The target is a HEAT repeat domain-containing protein from Chloroflexota, possibly a single domain of a longer chain. The binder, an antibody Fv, occupies a site formed by several helices and a short connecting loop.

Target sequence: MMTDNVNKLEYLLKQLNHVITSMRYSAARALGEYGDPAAIEPLLQTLKNDPVPAVRDAARIALLELGVDPTFAD

Starting Fv: VH: QVQLQQPGAELVKPGASVKLSCKASGYDVTDTLMNWVKQRPGQGLEWIGNIFPKTGKTHYNEKFKNKATLTVDTSSSTAYMQLSSLTSDDSAVYYCANTPDYSVYWGQGTLVTVSA VL: DIVMTQAAPSVPVTPGESVSISCRSSKSVVLGFGYTELYWFLQRPGQSPQLLIYRASNRHSGVPDRFSGSGSGTAFTLRISRVEAEDVGVYYCLQAVTAVRTFGAGTKLELK

The predicted pose of the binder on its target:
Amino acid sequence: MMTDNVNKLEYLLKQLNHVITSMRYSAARALGEYGDPAAIEPLLQTLKNDPVPAVRDAARIALLELGVDPTFAD
Amino acid sequence: QVQLQQPGAELVKPGASVKLSCKASGYDVTDTLMNWVKQRPGQGLEWIGNIFPKTGKTHYNEKFKNKATLTVDTSSSTAYMQLSSLTSDDSAVYYCANTPDYSVYWGQGTLVTVSA
Amino acid sequence: DIVMTQAAPSVPVTPGESVSISCRSSKSVVLGFGYTELYWFLQRPGQSPQLLIYRASNRHSGVPDRFSGSGSGTAFTLRISRVEAEDVGVYYCLQAVTAVRTFGAGTKLELK
Repeated sequence: MMTDNVNKLEYLLKQLNHVITSMRYSAARALGEYGDPAAIEPLLQTLKNDPVPAVRDAARIALLELGVDPTFAD
Repeated sequence: QVQLQQPGAELVKPGASVKLSCKASGYDVTDTLMNWVKQRPGQGLEWIGNIFPKTGKTHYNEKFKNKATLTVDTSSSTAYMQLSSLTSDDSAVYYCANTPDYSVYWGQGTLVTVSA
Repeated sequence: DIVMTQAAPSVPVTPGESVSISCRSSKSVVLGFGYTELYWFLQRPGQSPQLLIYRASNRHSGVPDRFSGSGSGTAFTLRISRVEAEDVGVYYCLQAVTAVRTFGAGTKLELK
């Protein structure tokens, strides 16, 4: 059901902005596994701007799982 | 230095399958996407698909999703593409390519010839 | 899928001339933050492709400054000033804005 997928995607996207580091990390990884391309731009935001290196690396991995190569995304 | 090593040629019969290898050295193969590209003689480049070796996640050009299967053996740093149900349309050079360290590296290509 | 169109299949050129090679996309190839996922490759006769330009306008390391890329949105140009004999080959644009990459059909640069 399209509605069920949107609810899961919306939840995970919201968790990318969670105050707790482990929640942002887990959300980034779950978005990569989930596979919806709507996560690409939010994950790029996390990769560029999250203060925690582990969360930025989780976003990088999620982007690669979505088939997007952030090699040149300085 | 990054190298992608591919066998030079494969001669195969129609209806058979072939498994093409791409051995990576000089970087951690699990860190980047491995892409595969087809080029028929005298023709342009066609993207087939890619694989992220760390998780095994693949993406395919719709044209090739029932033709090509991508895998990686991370212990040997070798990516594979299996082409099934070969026909003369599959005769081409097949490249692997990846993007470690802000560069794009290509293998030398494997010439697959499908002939009775 | 995003269709990439290189309208000219070949461009004849005399060494020392400047040429432009065009590439159009059927949809925007711009990601968030203004990143343009448009790439140019050169394939010389008998060789594997090599990267020339990344993100529409950035020369890859070692590429001579006579190569430049420009454009935005859906229309892109590779310019080669003072063409040399070593520039002969086929030039491909590639979009990588989504998981499914697509190449243009290629533009062959030939010496007259």

Antibody residues carry the prefix HC (heavy chain) or LC (light chain) and are numbered sequentially along each chain; unprefixed residues belong to the target. Initially, the heavy chain covers R60 to the G67–D69 loop and reaches T71 and F72, while the light chain meets E41–K48, G67 and F72–D74. All structures and binding effects here are model predictions, not experimental measurements. Each trial is compared with the parent sequence, the best design up to that point.

Trial 1 combines HC D31Y and HC F52L and is predicted to be strongly deleterious. HC D31 had a backbone hydrogen bond to R60, whereas the tyrosine packs against I61. The leucine retains the contacts of HC F52 with L64 and E65 but not I61. Either loss could matter, and the parent sequence is kept.

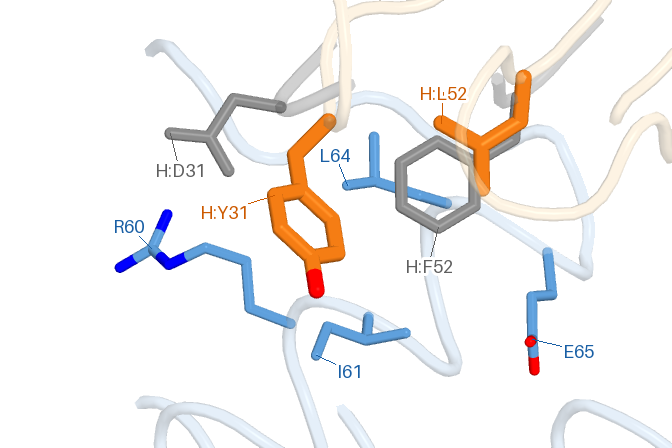
HC D31Y and HC F52L beside R60, I61, L64 and E65, with old side chains gray, new ones orange and target residues blue. Throughout, dashed lines are the polar contacts of just the one model drawn; some don't hold up in repeat predictions, and the text doesn't count them.

With HC N50R and LC R101K in trial 2, computed binding goes down. The arginine packs against G67, which HC N50 only grazed, and the lysine preserves the hydrogen bond from LC R101 to the G67 backbone. Elsewhere, HC H59 leaves G67 and LC Y35 exchanges its K48 contacts for L44, so the cost may be indirect.

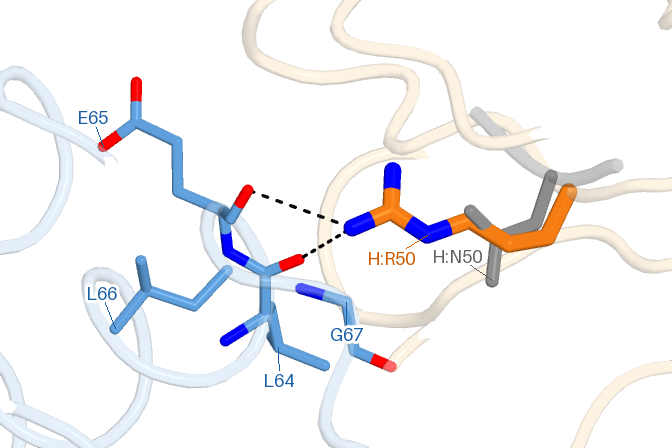
HC N50R beside target residues L64–G67.

Trial 3, HC D31E with LC Y35L, is predicted to strengthen binding. The longer glutamate replaces a backbone hydrogen bond with a salt bridge to R60. The leucine gives up the tyrosine's contacts with K48 and A73 and packs on F72. The charge pair is a plausible source of the gain, although neither substitution is isolated. Both enter the parent sequence.

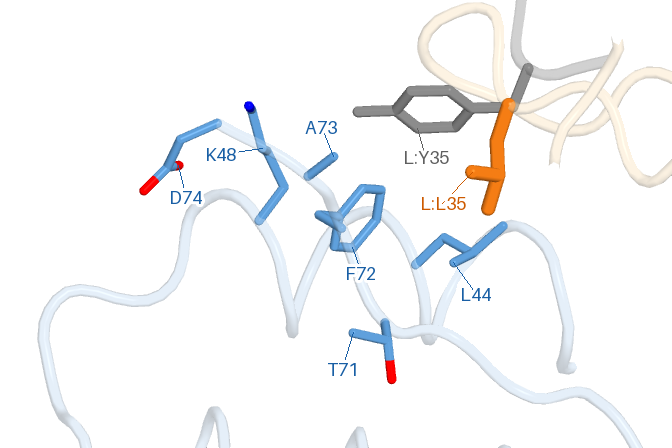
LC Y35L with L44, K48 and T71–D74.

In trial 4, HC F52T alone is predicted to diminish binding sharply. No reliable pose is obtained. The phenylalanine lay across I61, L64 and E65, and a small polar side chain probably cannot cover this largely nonpolar helical surface.

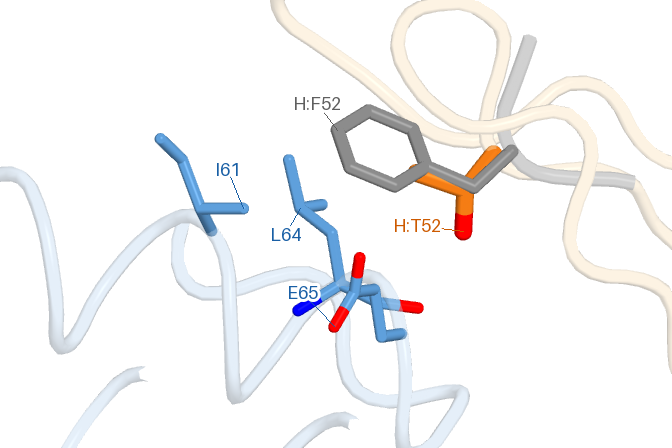
HC F52T next to I61, L64 and E65.

Trial 5 pairs HC F52I with LC G32Q, and computed binding falls steeply. The complex is too uncertain to show what becomes of the backbone hydrogen bond from LC G32 to E41. Alongside the leucine and threonine variants, this suggests that HC position 52 needs a broad aromatic ring and that hydrophobicity alone is insufficient.

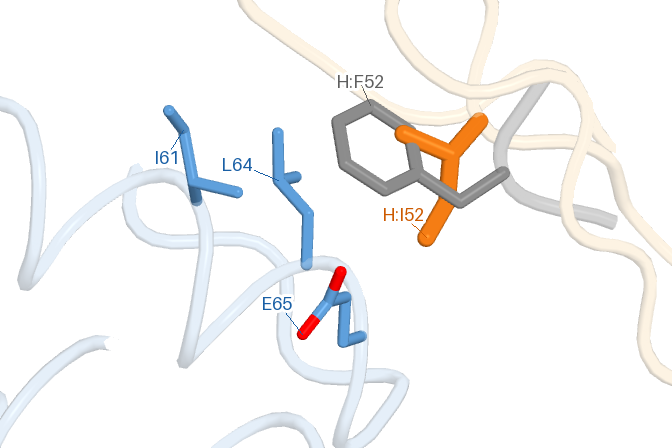
HC F52I with target residues I61, L64 and E65.

LC F33Y and LC R101Q, in trial 6, are predicted to weaken binding. LC F33 packed against L44, Q45 and K48; tyrosine adds a hydrogen bond to Q45 but leaves the other two. The shorter, uncharged glutamine loses the arginine's bond to the G67 backbone and finds no stable partner.

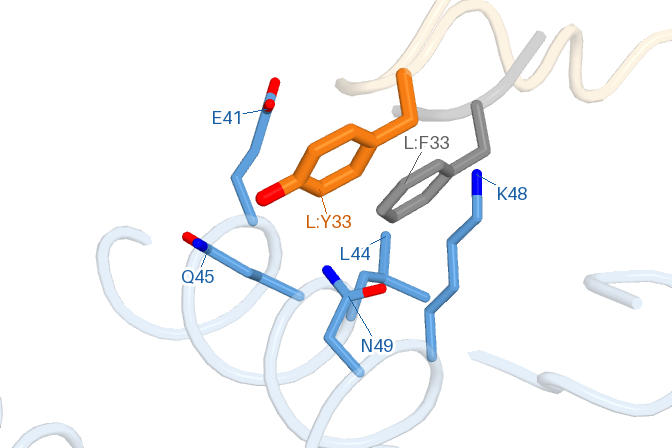
LC F33Y among E41, L44, Q45, K48 and N49.

Trial 7 introduces only LC F33H, which is predicted to be deleterious. Histidine also hydrogen-bonds to Q45 but retains none of the phenylalanine's packing. A polar contact apparently does not compensate for the lost nonpolar coverage of this helix.

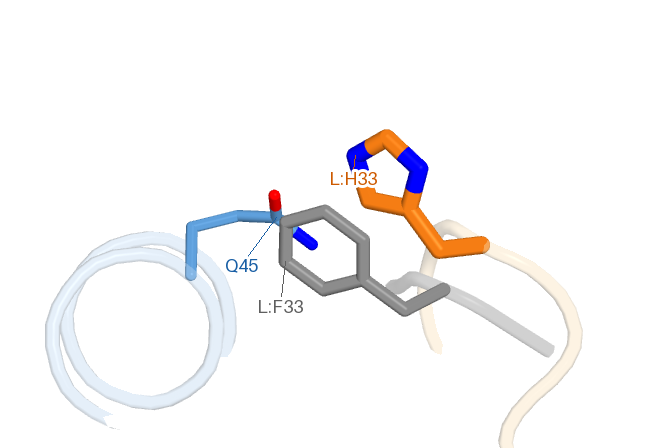
LC F33H near Q45, with the old binder superposed on the new pose.

For trial 8, HC Y102S with LC F33D, computed binding goes down. HC Y102 packed along T71–A73 and bonded to the F72 and A73 backbone; serine keeps F72 packing and bonds to the T71 backbone instead. The aspartate, like histidine, trades the packing of LC F33 for a Q45 hydrogen bond. Removing two rings probably leaves less surface buried.

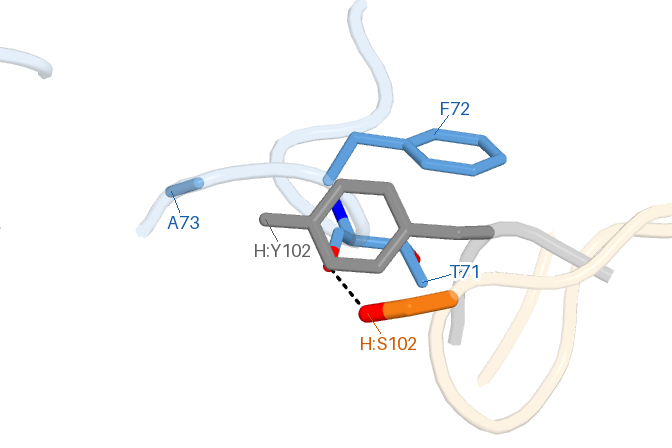
HC Y102S beside T71, F72 and A73.

Trial 9 brings in LC G32L and LC E37L and is predicted to boost binding. LC L32 keeps the backbone hydrogen bond to E41 and adds packing against it, which glycine could not supply. LC E37 brushed D69, while its replacement brushes V68. Added packing, removal of a negative charge near D69, or both may account for the gain. The pair is carried forward.

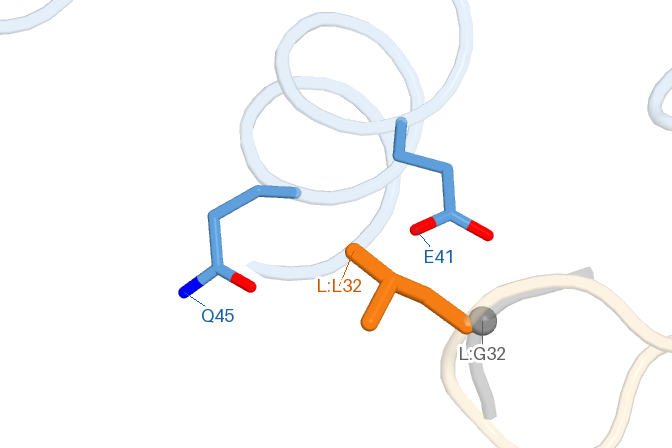
LC G32L with E41 and Q45.

The substitutions of trial 10, HC Y102Q and LC L32E, are predicted to diminish binding. Glutamine contacts only T71, where tyrosine also covered F72 and A73. The glutamate preserves the backbone bond to E41 but replaces packing with a nearby like charge, which is probably repulsive.

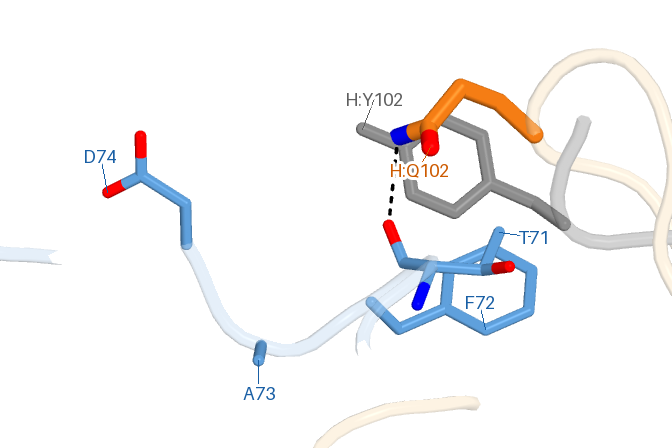
HC Y102Q alongside T71–D74.

Trial 11, HC L33Y with LC R101N, is predicted to weaken binding greatly. The tyrosine maintains the leucine's packing on L64, G67 and D69 and adds hydrogen bonds to the G67 and V68 backbone. Asparagine loses the arginine's G67 bond, and HC K57 and HC H59 lose contacts with G32 and L66, respectively. These changes do not readily explain so large a decline.

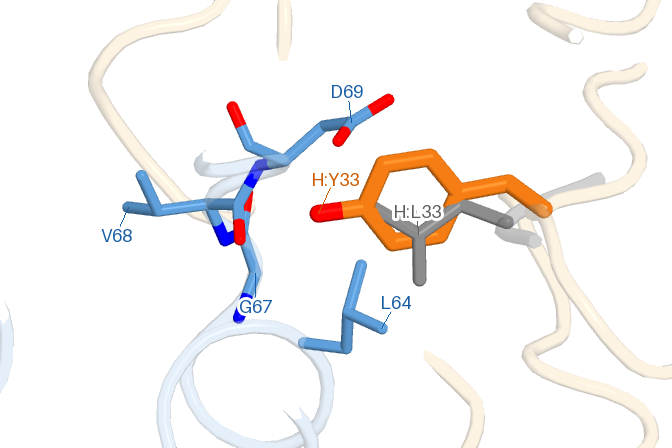
HC L33Y beside L64, G67, V68 and D69.

In trial 12, HC L33Y is combined with HC Y102K, and computed binding drops far below that of the parent sequence. Here HC Y33 leaves the L64, G67 and D69 patch and merely grazes E65, while lysine reduces the packing along T71–A73 to a marginal touch on T71. Both HC L33Y designs fare poorly, hinting that the ring is too bulky, although it is never tested alone.

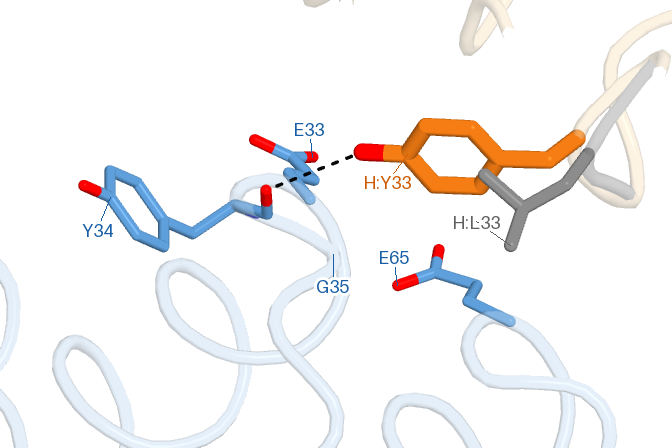
HC L33Y with E33, Y34, G35 and E65, the old binder being superposed on the new pose.

Trial 13 tests HC H59E and LC L32I, which together are predicted to be highly deleterious. Isoleucine preserves the leucine's contacts with E41 and also reaches L44. The glutamate loses the histidine's packing on L66 and makes no lasting contact. Suspicion therefore falls on the new acid, perhaps because E65 is nearby, but the two effects are not separated.

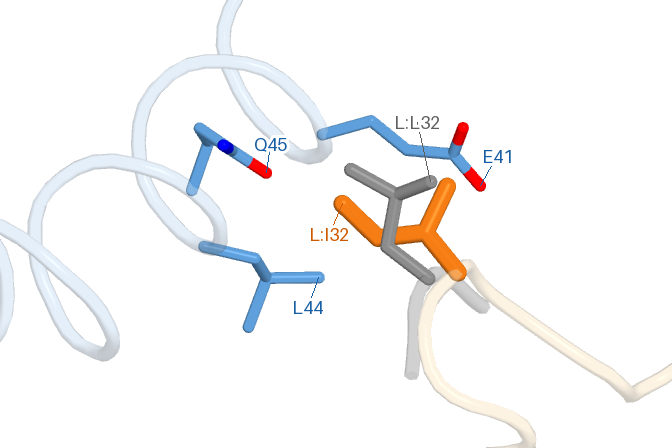
LC L32I with E41, L44 and Q45.

Trial 14 restores the starting residue through LC L35Y and is predicted to be beneficial. Tyrosine keeps the leucine's packing on L44 and F72, extends it to A73 and hydrogen-bonds to K48. A ring tipped with a hydroxyl appears well suited to this mixed surface, which also suggests that HC D31E drove the gain in trial 3. The tyrosine joins the parent sequence.

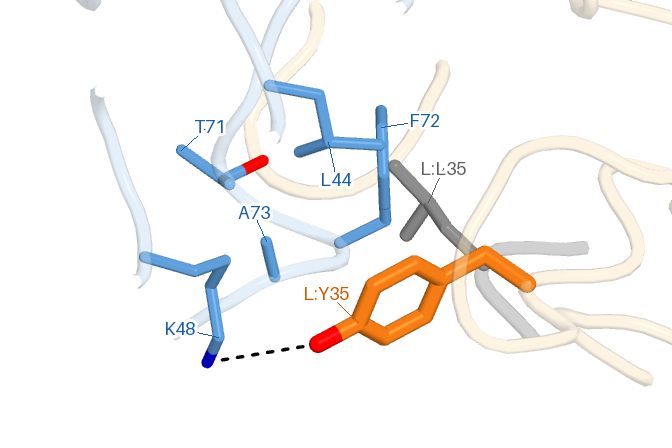
LC L35Y among L44, K48, T71, F72 and A73.

With HC L33P and LC R55W in trial 15, computed binding goes down sharply. The model cannot place the antibody with confidence. HC L33 had packed on L64 and G67–D69, and LC R55 on F72. Proline may distort its loop and tryptophan may crowd F72, but neither explanation can be checked without a pose.

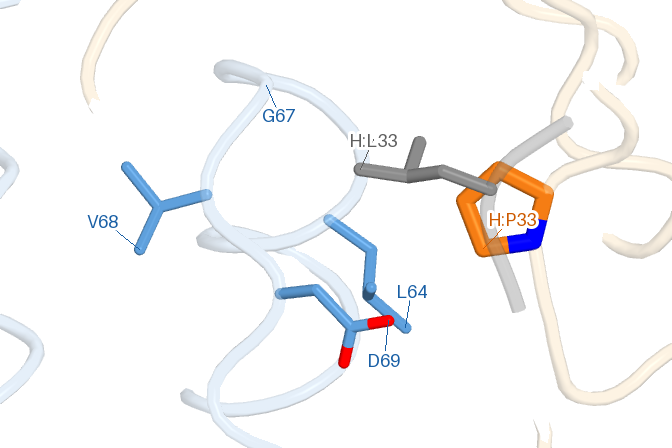
HC L33P next to L64, G67, V68 and D69.

The best design is that of trial 14, which differs from the start by HC D31E, LC G32L and LC E37L. Its predicted binding is far better than that of the starting Fv, and its interface is modelled with confidence.

Final Fv: VH: QVQLQQPGAELVKPGASVKLSCKASGYDVTETLMNWVKQRPGQGLEWIGNIFPKTGKTHYNEKFKNKATLTVDTSSSTAYMQLSSLTSDDSAVYYCANTPDYSVYWGQGTLVTVSA VL: DIVMTQAAPSVPVTPGESVSISCRSSKSVVLLFGYTLLYWFLQRPGQSPQLLIYRASNRHSGVPDRFSGSGSGTAFTLRISRVEAEDVGVYYCLQAVTAVRTFGAGTKLELK

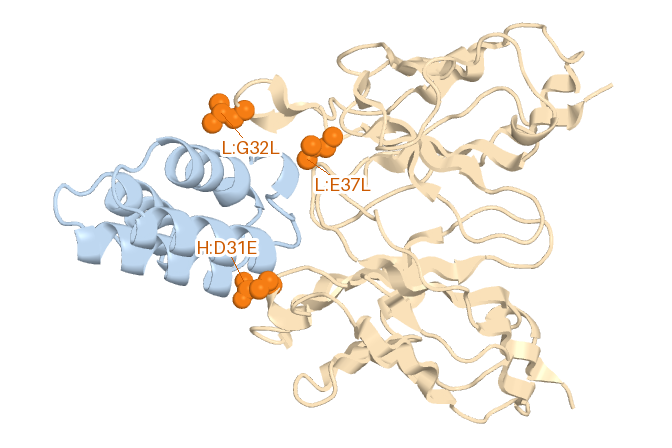
The final complex, with the target pale blue, the binder pale orange and side chains that differ from the start as orange spheres.

For this target, the predictions favor nonpolar packing supported by a few well-placed polar contacts. The clearest preferences, each supported by a single substitution, are phenylalanine at HC 52 against L64 and E65, phenylalanine at LC 33 across L44, Q45 and K48, and tyrosine at LC 35, linking K48 with F72 and A73. Paired substitutions point to glutamate at HC 31 opposite R60, leucine at LC 32 against E41, and leucine at LC 37, which finally rests on F72. They also support keeping HC L33 on the G67–D69 loop, HC H59 on L66 and LC R101 bonded to the G67 backbone. Tyrosine is tentatively favored at HC 102, although it has no clear contact in the final model. The predictions disfavor smaller side chains at HC 52, trading the packing of LC F33 for a hydrogen bond to Q45 and, less certainly, placing acids near E41 or E65.